Scientist: This site mixes greasy side chains with acidic and basic ones, across helices and a loop with exposed backbone. How does a nanobody satisfy both chemistries? The target is a periplasmic heavy metal sensor from unclassified Chloroflexota, possibly one domain of it.

Target: MAGLFGSKKDKRPIDVGLASLVGSDEATAIEFWKKRFELTAAVPNDIARVGALTPQMRELTRIDNLEERKRLTKARLIAFAKLAPEQRQLIAAARRKAFDVDRGVMETDQKLVDELLPTLDASIRSAYPQS

Starting nanobody, numbered sequentially: QVQLVESGGGLVQAGGSLRLSCAASGSDFAFDVMGWYRQAPGKQREVVATSFISGSTNYADSVKGRFTISRDNDKNTVDLQMNNLKPEDTADYYCRALDFAGLYTVYSYWGQGTQVTVSS

Folding the sequences together gives this model.
């Protein structure tokens, strides 16, 4: 049941990763993904960046609630567009290689990206190359 | 250990105002996000307003223009000024803080809530 996290009996954080965003607004999800992408882009080499990115996509595709997965994926697409150009290049390169690491996850993610990207503002879409 | 304590709730007539306050103790760092959520009887908890460490803010459509969120990063406090209150604003109001600690770790904290009742 959404909204039960953070029980007063347990003051430690209950959720890690994407589960912690349950009930958050889109702006919070965007800030979360910006932080993740900035950290991923800061990883010092291409192989390690793929290793940092691929589990994040896997975590996202494991979300059973489709509306929640769409919400978080939309926020991710917006956050990517807000990155500095050099950061976008590093993330995009890692994403291309991630298909070689876990094709099933990346194809599942790509289907949702293809559905959502056309619904976003032109300024966001302009950050993505034509496929 | 981080604790969030809300205050300022109560009974108010429609059209009135209340100011909610939330203080975070047990942390000497500013959170990436602090915000206010509410839960009316029989409804799911919903976000009302958020304040980001950058200084930007966001509001639910139902409260835009009536509610103002403000935060003090040095004191780790977040306030919600609620003006022109309506009966549909009646709810338990919860403070939340988020720390985006790393790639795979986010710490999420909730207060215990403060009740706001708006009578007509």
């Amino acid at each position: 049941m959404a909204g039960l996290f953070g029980s007063k009996k347990d003051k430690r954080p209950i959720d890690v990763g994407l589960a912690s965003l349950v009930g958050s607004d889109e702006a919070t999800a965007i800030e979360f993904w910006k932080k993740r992408f900035e950290l991923t882009a800061a990883v010092p080499n291409d192989i390690a960046r793929v290793g940092a990115l691929t589990p994040q996509m896997r975590e996202l595709t494991r979300i059973d609630n489709l509306e929640e997965r769409k919400r978080l994926t939309k926020a991710r697409l917006i956050a990517f567009a807000k990155l500095a150009p050099e950061q976008r290049q590093l993330i995009a390169a890692a994403r291309r290689k991630a298909f070689d690491v876990d094709r099933g996850v990346m194809e599942t993610d790509q289907k949702l990206v293809d559905e959502l990207l056309p619904t976003l503002d032109a300024s966001i879409r302009s950050a993505y190359p034509q496929s | 250990q981080v604790q969030l304590v809300e205050s300022g709730g109560g009974l108010v007539q429609a059209g009135g105002s209340l100011r909610l306050s939330c203080a975070a103790s047990g942390s000497d760092f500013a959170f990436d996000v602090m915000g206010w959520y509410r839960q009316a009887p029989g409804k799911q908890r919903e976000v009302v307003a958020t304040s980001f460490i950058s200084g930007s803010t966001n509001y639910a459509d139902s409260v835009k223009g009536r509610f103002t969120i403000s935060r003090d990063n040095d004191k780790n406090t977040v306030d919600l000024q609620m003006n022109n209150l309506k009966p549909e604003d009646t709810a338990d109001y919860y403070c939340r803080a988020l720390d985006f600690a790393g790639l795979y770790t986010v710490y999420s904290y909730w207060g215990q809530g403060t009740q706001v009742t708006v009578s007509s």

Colleague: All structures and binding outcomes here come from computation, not measurement. Initially, the binder's CDR2 meets target Asp25 through Glu31, CDR1 Asp32 forms a salt bridge with target Lys35, and CDR3 covers target Phe32, Arg36 and Leu39.

Scientist: What does asparagine 58 to serine do in the binder's CDR2?

Colleague: Predicted affinity falls. Asn58 hydrogen-bonds to target Asp25 and rests against target Ala27. Serine, probably too short, only grazes them.

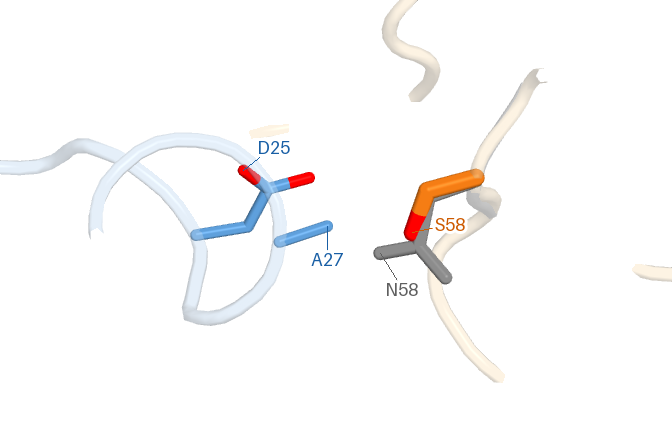
Asparagine 58 to serine beside target Asp25 and Ala27, with the old side chain gray, the new orange and target residues blue. These views use one predicted model apiece and draw its polar contacts as dashes; the text counts only contacts that most of the models share.

Scientist: What about asparagine 58 to isoleucine, with phenylalanine 100 to leucine and tyrosine 107 to phenylalanine in CDR3?

Colleague: Predicted affinity falls sharply, and no reliable pose emerges. Isoleucine cannot make Asn58's hydrogen bond, and leucine offers less surface than Phe100 lays against target Glu31, Phe32 and Lys35. Tyr107 has no steady contact. No single substitution can be blamed.

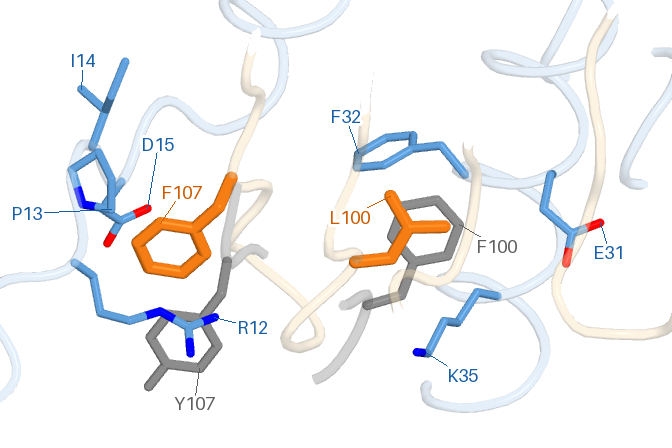
Phenylalanine 100 to leucine and tyrosine 107 to phenylalanine, near target Pro13, Asp15, Phe32 and Lys35.

Scientist: And tyrosine 104 to phenylalanine, in CDR3?

Colleague: It is predicted to be tolerated, with little change. The hydrogen bond to target Ala52's backbone goes, but the ring still lies against target Pro55, suggesting the hydroxyl is dispensable. The starting design remains the incumbent, our best so far.

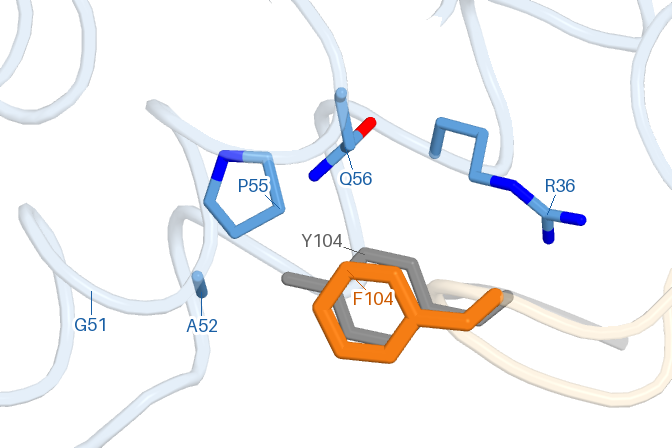
Tyrosine 104 to phenylalanine beside target Ala52 and Pro55.

Scientist: How does phenylalanine 52 to tyrosine fare in CDR2?

Colleague: It is predicted to be severely damaging, leaving no trustworthy pose. Phe52 sits against target Ala27, Thr28 and Glu31, where there may be no room for an added hydroxyl.

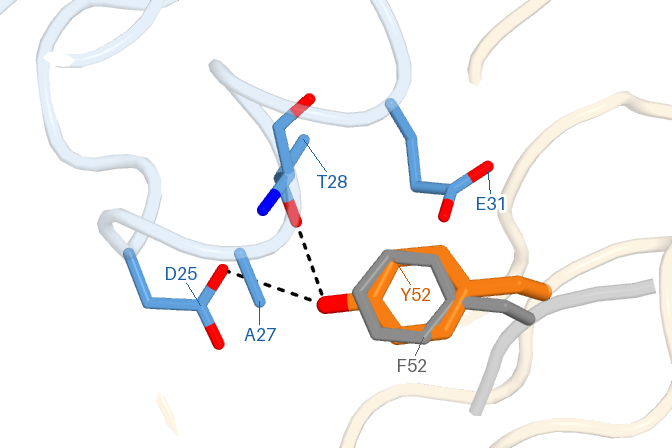
Phenylalanine 52 to tyrosine beside target Ala27, Thr28 and Glu31.

Scientist: Suppose CDR3 takes valine 106 to leucine, tyrosine 107 to leucine and serine 108 to alanine?

Colleague: Predicted affinity is essentially unchanged. Val106 touches target Ser20 and Phe32; leucine keeps Phe32, reaches target Leu21 and bonds backbone to backbone with target Gly17. Leu107 meets target Pro13 and Ala108 target Asp15, which also gains a salt bridge from binder Arg96. Binder Tyr104 loses its hydrogen bond, and the additions bring no net benefit.

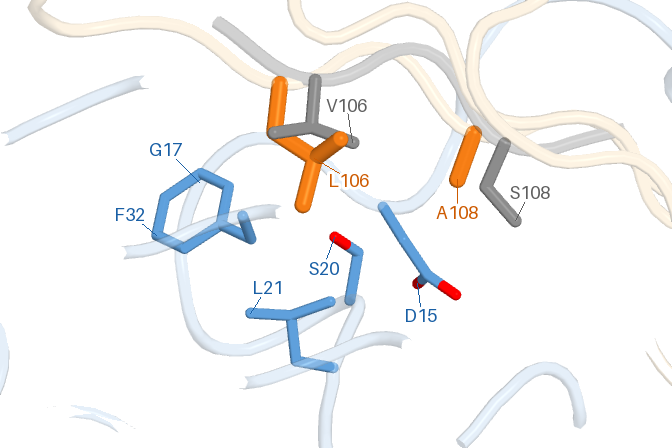
Valine 106 to leucine and serine 108 to alanine, near target Asp15, Gly17, Leu21 and Phe32.

Scientist: What about phenylalanine 52 to leucine, with threonine 105 to alanine and valine 106 to asparagine in CDR3?

Colleague: This variant is a better predicted binder and becomes the incumbent. Yet Leu52 only brushes target Ala27 and Glu31, position 105 loses a faint touch on target Val16, and Asn106 keeps target Phe32 but not Ser20. Binder Asn58 also loses its hydrogen bond. The contacts do not explain the gain.

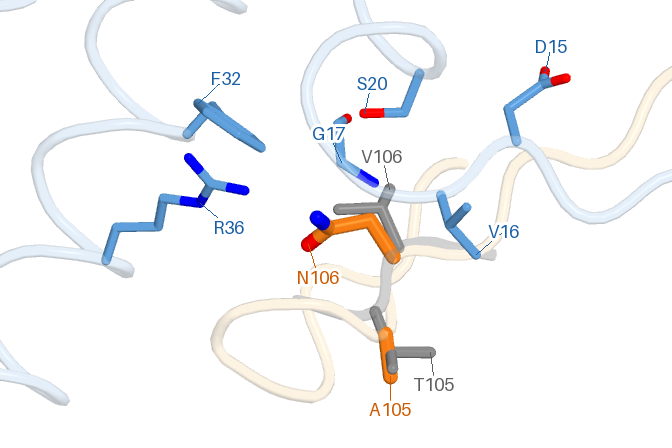
Valine 106 to asparagine and threonine 105 to alanine, near target Val16, Ser20 and Phe32.

Scientist: From there, asparagine 106 to lysine?

Colleague: Predicted affinity is much lower. Lysine retains target Phe32 and adds Val16, but brings positive charge near target Arg36. Repulsion plausibly explains why the pose shifts and binder Arg96 and Leu103 each lose a hydrogen bond.

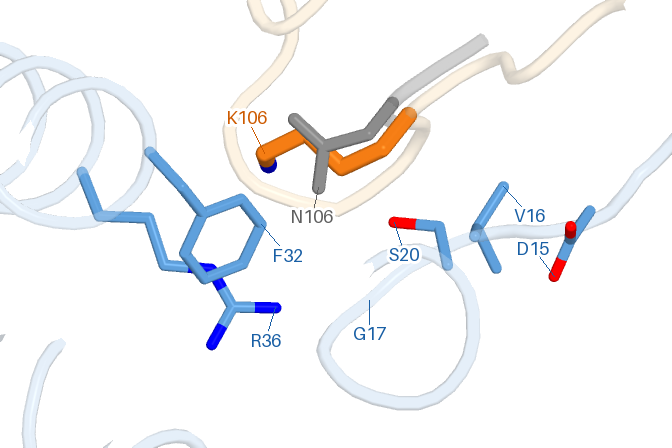
Asparagine 106 to lysine among target Val16, Phe32 and Arg36.

Scientist: And glycine 102 to asparagine, in CDR3?

Colleague: It is predicted to be tolerated, without a gain. Either residue merely skims target Leu39. Target Arg36 trades a hydrogen bond with binder Leu103 for one with binder Asn106, perhaps an even exchange.

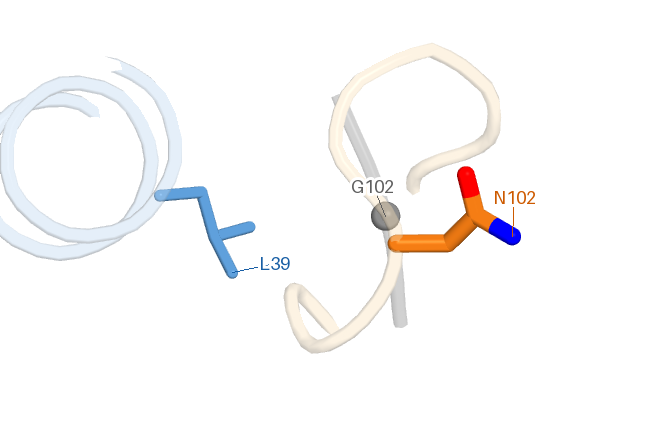
Glycine 102 to asparagine beside target Leu39.

Scientist: What does serine 54 to aspartate do in CDR2?

Colleague: It is predicted to improve binding, and the incumbent now carries it. Neither residue touches the target steadily. Longer-range electrostatics or loop shape could be responsible, but that is conjecture.

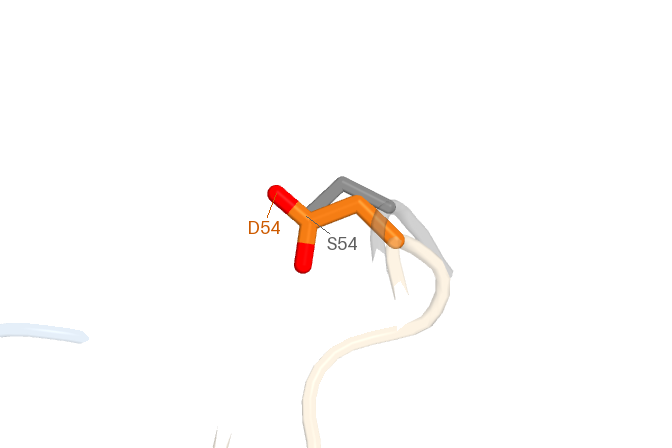
Serine 54 to aspartate, with no target residue close enough to draw.

Scientist: How about phenylalanine 100 to methionine, tyrosine 104 to methionine and asparagine 106 to leucine?

Colleague: The variant is a poorer predicted binder. Met100 exchanges target Glu31 for Arg36 and Leu39. Met104 lies against target Pro55, Gln56 and Glu59, whereas tyrosine now only grazes the target. Leu106 again finds target Gly17's backbone and Leu21. Flexible chains may cost more to immobilize than rings, though no substitution is isolated.

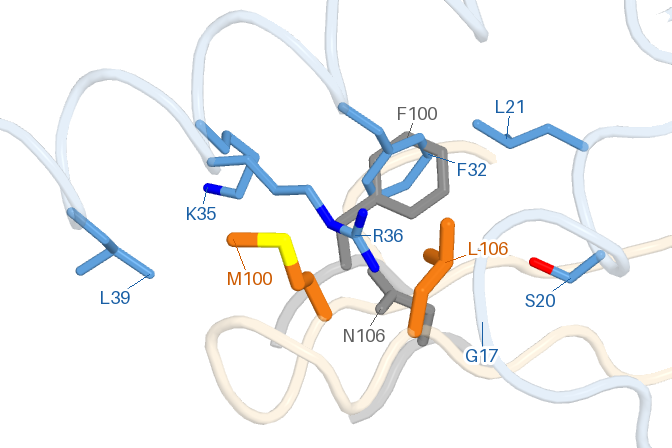
Asparagine 106 to leucine and phenylalanine 100 to methionine, near target Gly17, Phe32, Arg36 and Leu39.

Scientist: And asparagine 106 to threonine?

Colleague: Predicted affinity rises, making this the incumbent. Asparagine rests on target Gly17 and Phe32. Threonine nestles against target Val16 and Phe32, with hydrogen bonds involving backbone to target Asp15 and Val16. Its compact, branched, partly polar side chain may hold the two loops in register.

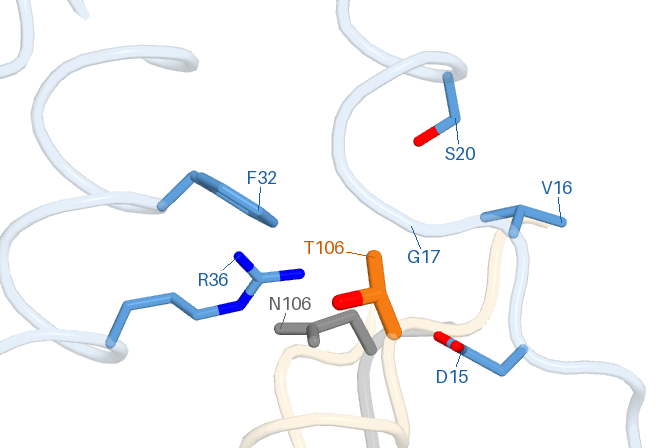
Asparagine 106 to threonine among target Asp15, Val16 and Phe32.

Scientist: What happens with leucine 103 to asparagine, tyrosine 107 to phenylalanine and tyrosine 109 to phenylalanine, all in CDR3?

Colleague: They are predicted to impair binding greatly, and no dependable pose results. In the incumbent, Leu103 lies against target Arg36 and Leu39, Tyr107 along target Pro13, Ile14 and Asp15, and Tyr109 on that proline. Losing the greasy leucine could matter, as could losing either hydroxyl.

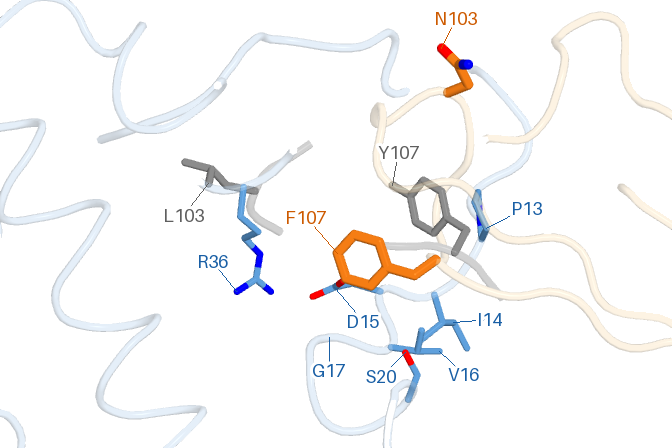
Tyrosine 107 to phenylalanine and leucine 103 to asparagine, overlaid on the earlier pose near target Pro13, Asp15 and Arg36.

Scientist: And tyrosine 104 to valine?

Colleague: Predicted affinity falls steeply. Tyrosine only brushes target Asp15, Gly51, Ala52 and Pro55; valine grazes target Arg36 instead, the pose moves, and binder Thr106 stops packing against target Val16. Since phenylalanine is tolerated in the starting design, a ring here may brace CDR3.

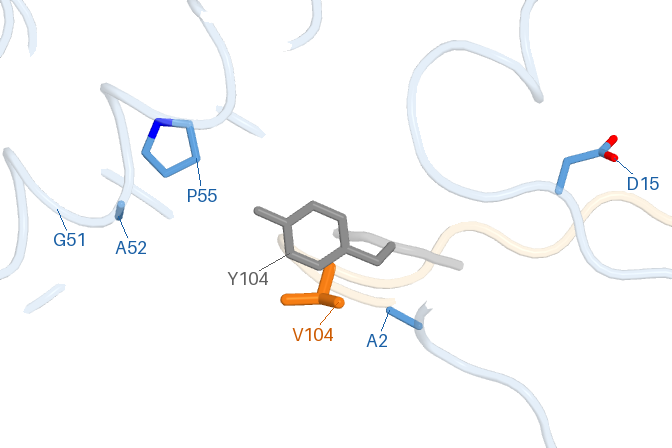
Tyrosine 104 to valine near target Asp15, Ala52 and Pro55.

Scientist: What if we reverse a substitution, taking leucine 52 to phenylalanine?

Colleague: Predicted affinity is lower. The ring adds target Thr28 to leucine's contacts with Ala27 and Glu31, and binder Asn58 regains its bond to target Asp25. The contacts do not explain the decline, but with tyrosine also faring badly, the smaller leucine seems to fit better.

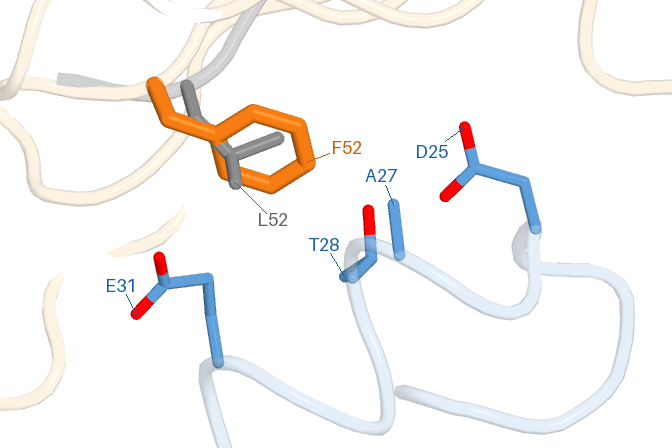
Leucine 52 to phenylalanine beside target Ala27, Thr28 and Glu31.

Scientist: How about asparagine 58 to aspartate, with leucine 98 to alanine and leucine 103 to phenylalanine in CDR3?

Colleague: This is a far poorer predicted binder, with no credible pose. Aspartate at 58, a position touching target Ala27, might repel nearby target Asp25. Phe103 might crowd target Arg36 and Leu39, while Leu98 has only a glancing contact with target Thr28 to lose. Their effects cannot be separated.

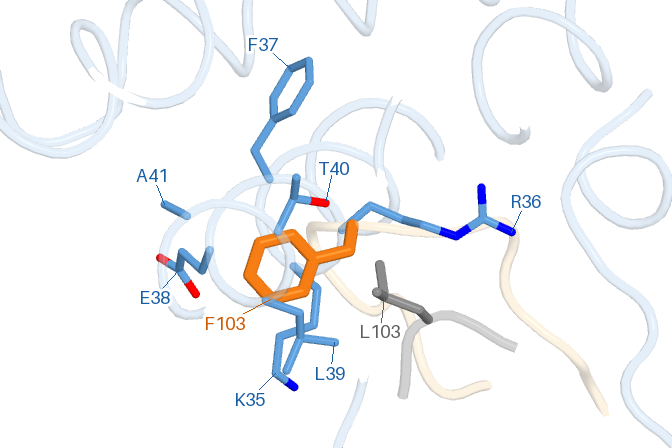
Leucine 103 to phenylalanine, overlaid on the earlier pose near target Arg36 and Leu39.

Scientist: And threonine 106 to aspartate, tyrosine 107 to leucine and serine 108 to threonine?

Colleague: Together they are predicted to be very damaging, and the pose becomes uncertain. Aspartate would put charge against target Val16 and Phe32, near acidic Asp15. Leucine removes the ring lining target Pro13 through Asp15, while Ser108 only skims target Val16. The charge is a plausible but unproven cause.

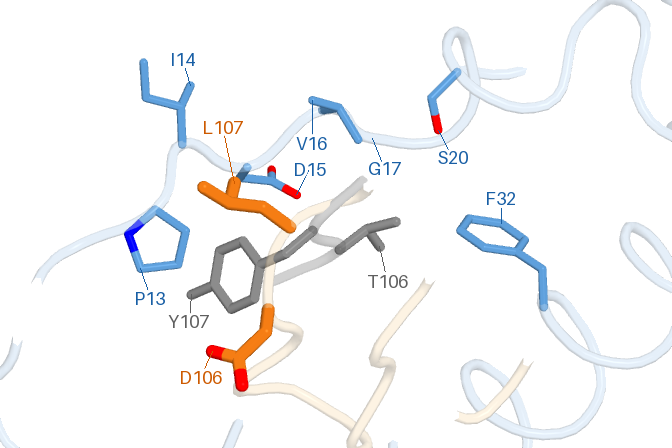
Threonine 106 to aspartate and tyrosine 107 to leucine, overlaid on the earlier pose near target Pro13, Asp15, Val16 and Phe32.

Scientist: Which design comes out best overall?

Colleague: The incumbent carrying Leu52, Asp54, Ala105 and Thr106. Its predicted affinity is far higher than the starting design's, and its interface is modelled with confidence.

Final nanobody: QVQLVESGGGLVQAGGSLRLSCAASGSDFAFDVMGWYRQAPGKQREVVATSLIDGSTNYADSVKGRFTISRDNDKNTVDLQMNNLKPEDTADYYCRALDFAGLYATYSYWGQGTQVTVSS

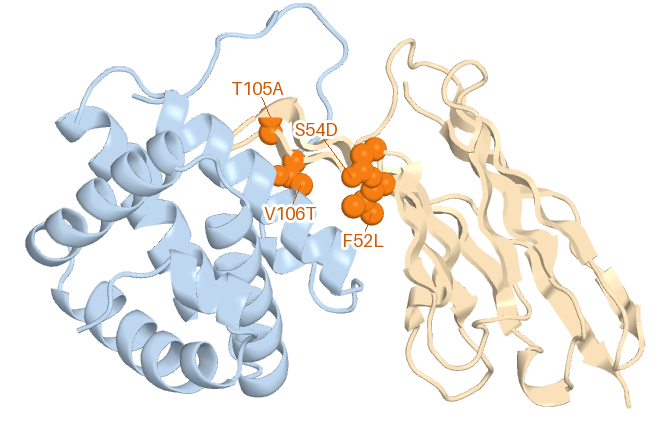
The final complex, with the target pale blue, the binder pale orange and side chains that differ from the start as orange spheres.

Scientist: So what does this target want from a binder?

Colleague: The predictions favor a CDR3 spanning the target's helix and loop. Compact, neutral Thr106 sits against target Val16 and Phe32, hydrogen-bonded to that loop. Hydrophobic Phe100 and Leu103 cover target Glu31 through Leu39, and Tyr107 and Tyr109 meet target Pro13, though these residues are only ever changed in combinations.

The binder's polar anchors are Asp32 to target Lys35, Thr50 to target Asp25, and Arg96 to target Ser20's backbone. The predictions also favor leucine at 52, aspartate at 54, asparagine over serine at 58, and an aromatic ring at 104. They disfavor rings at 52, especially tyrosine, valine at 104, and lysine, perhaps any charge, at 106. On this surface, extra contacts alone do not reliably raise predicted affinity.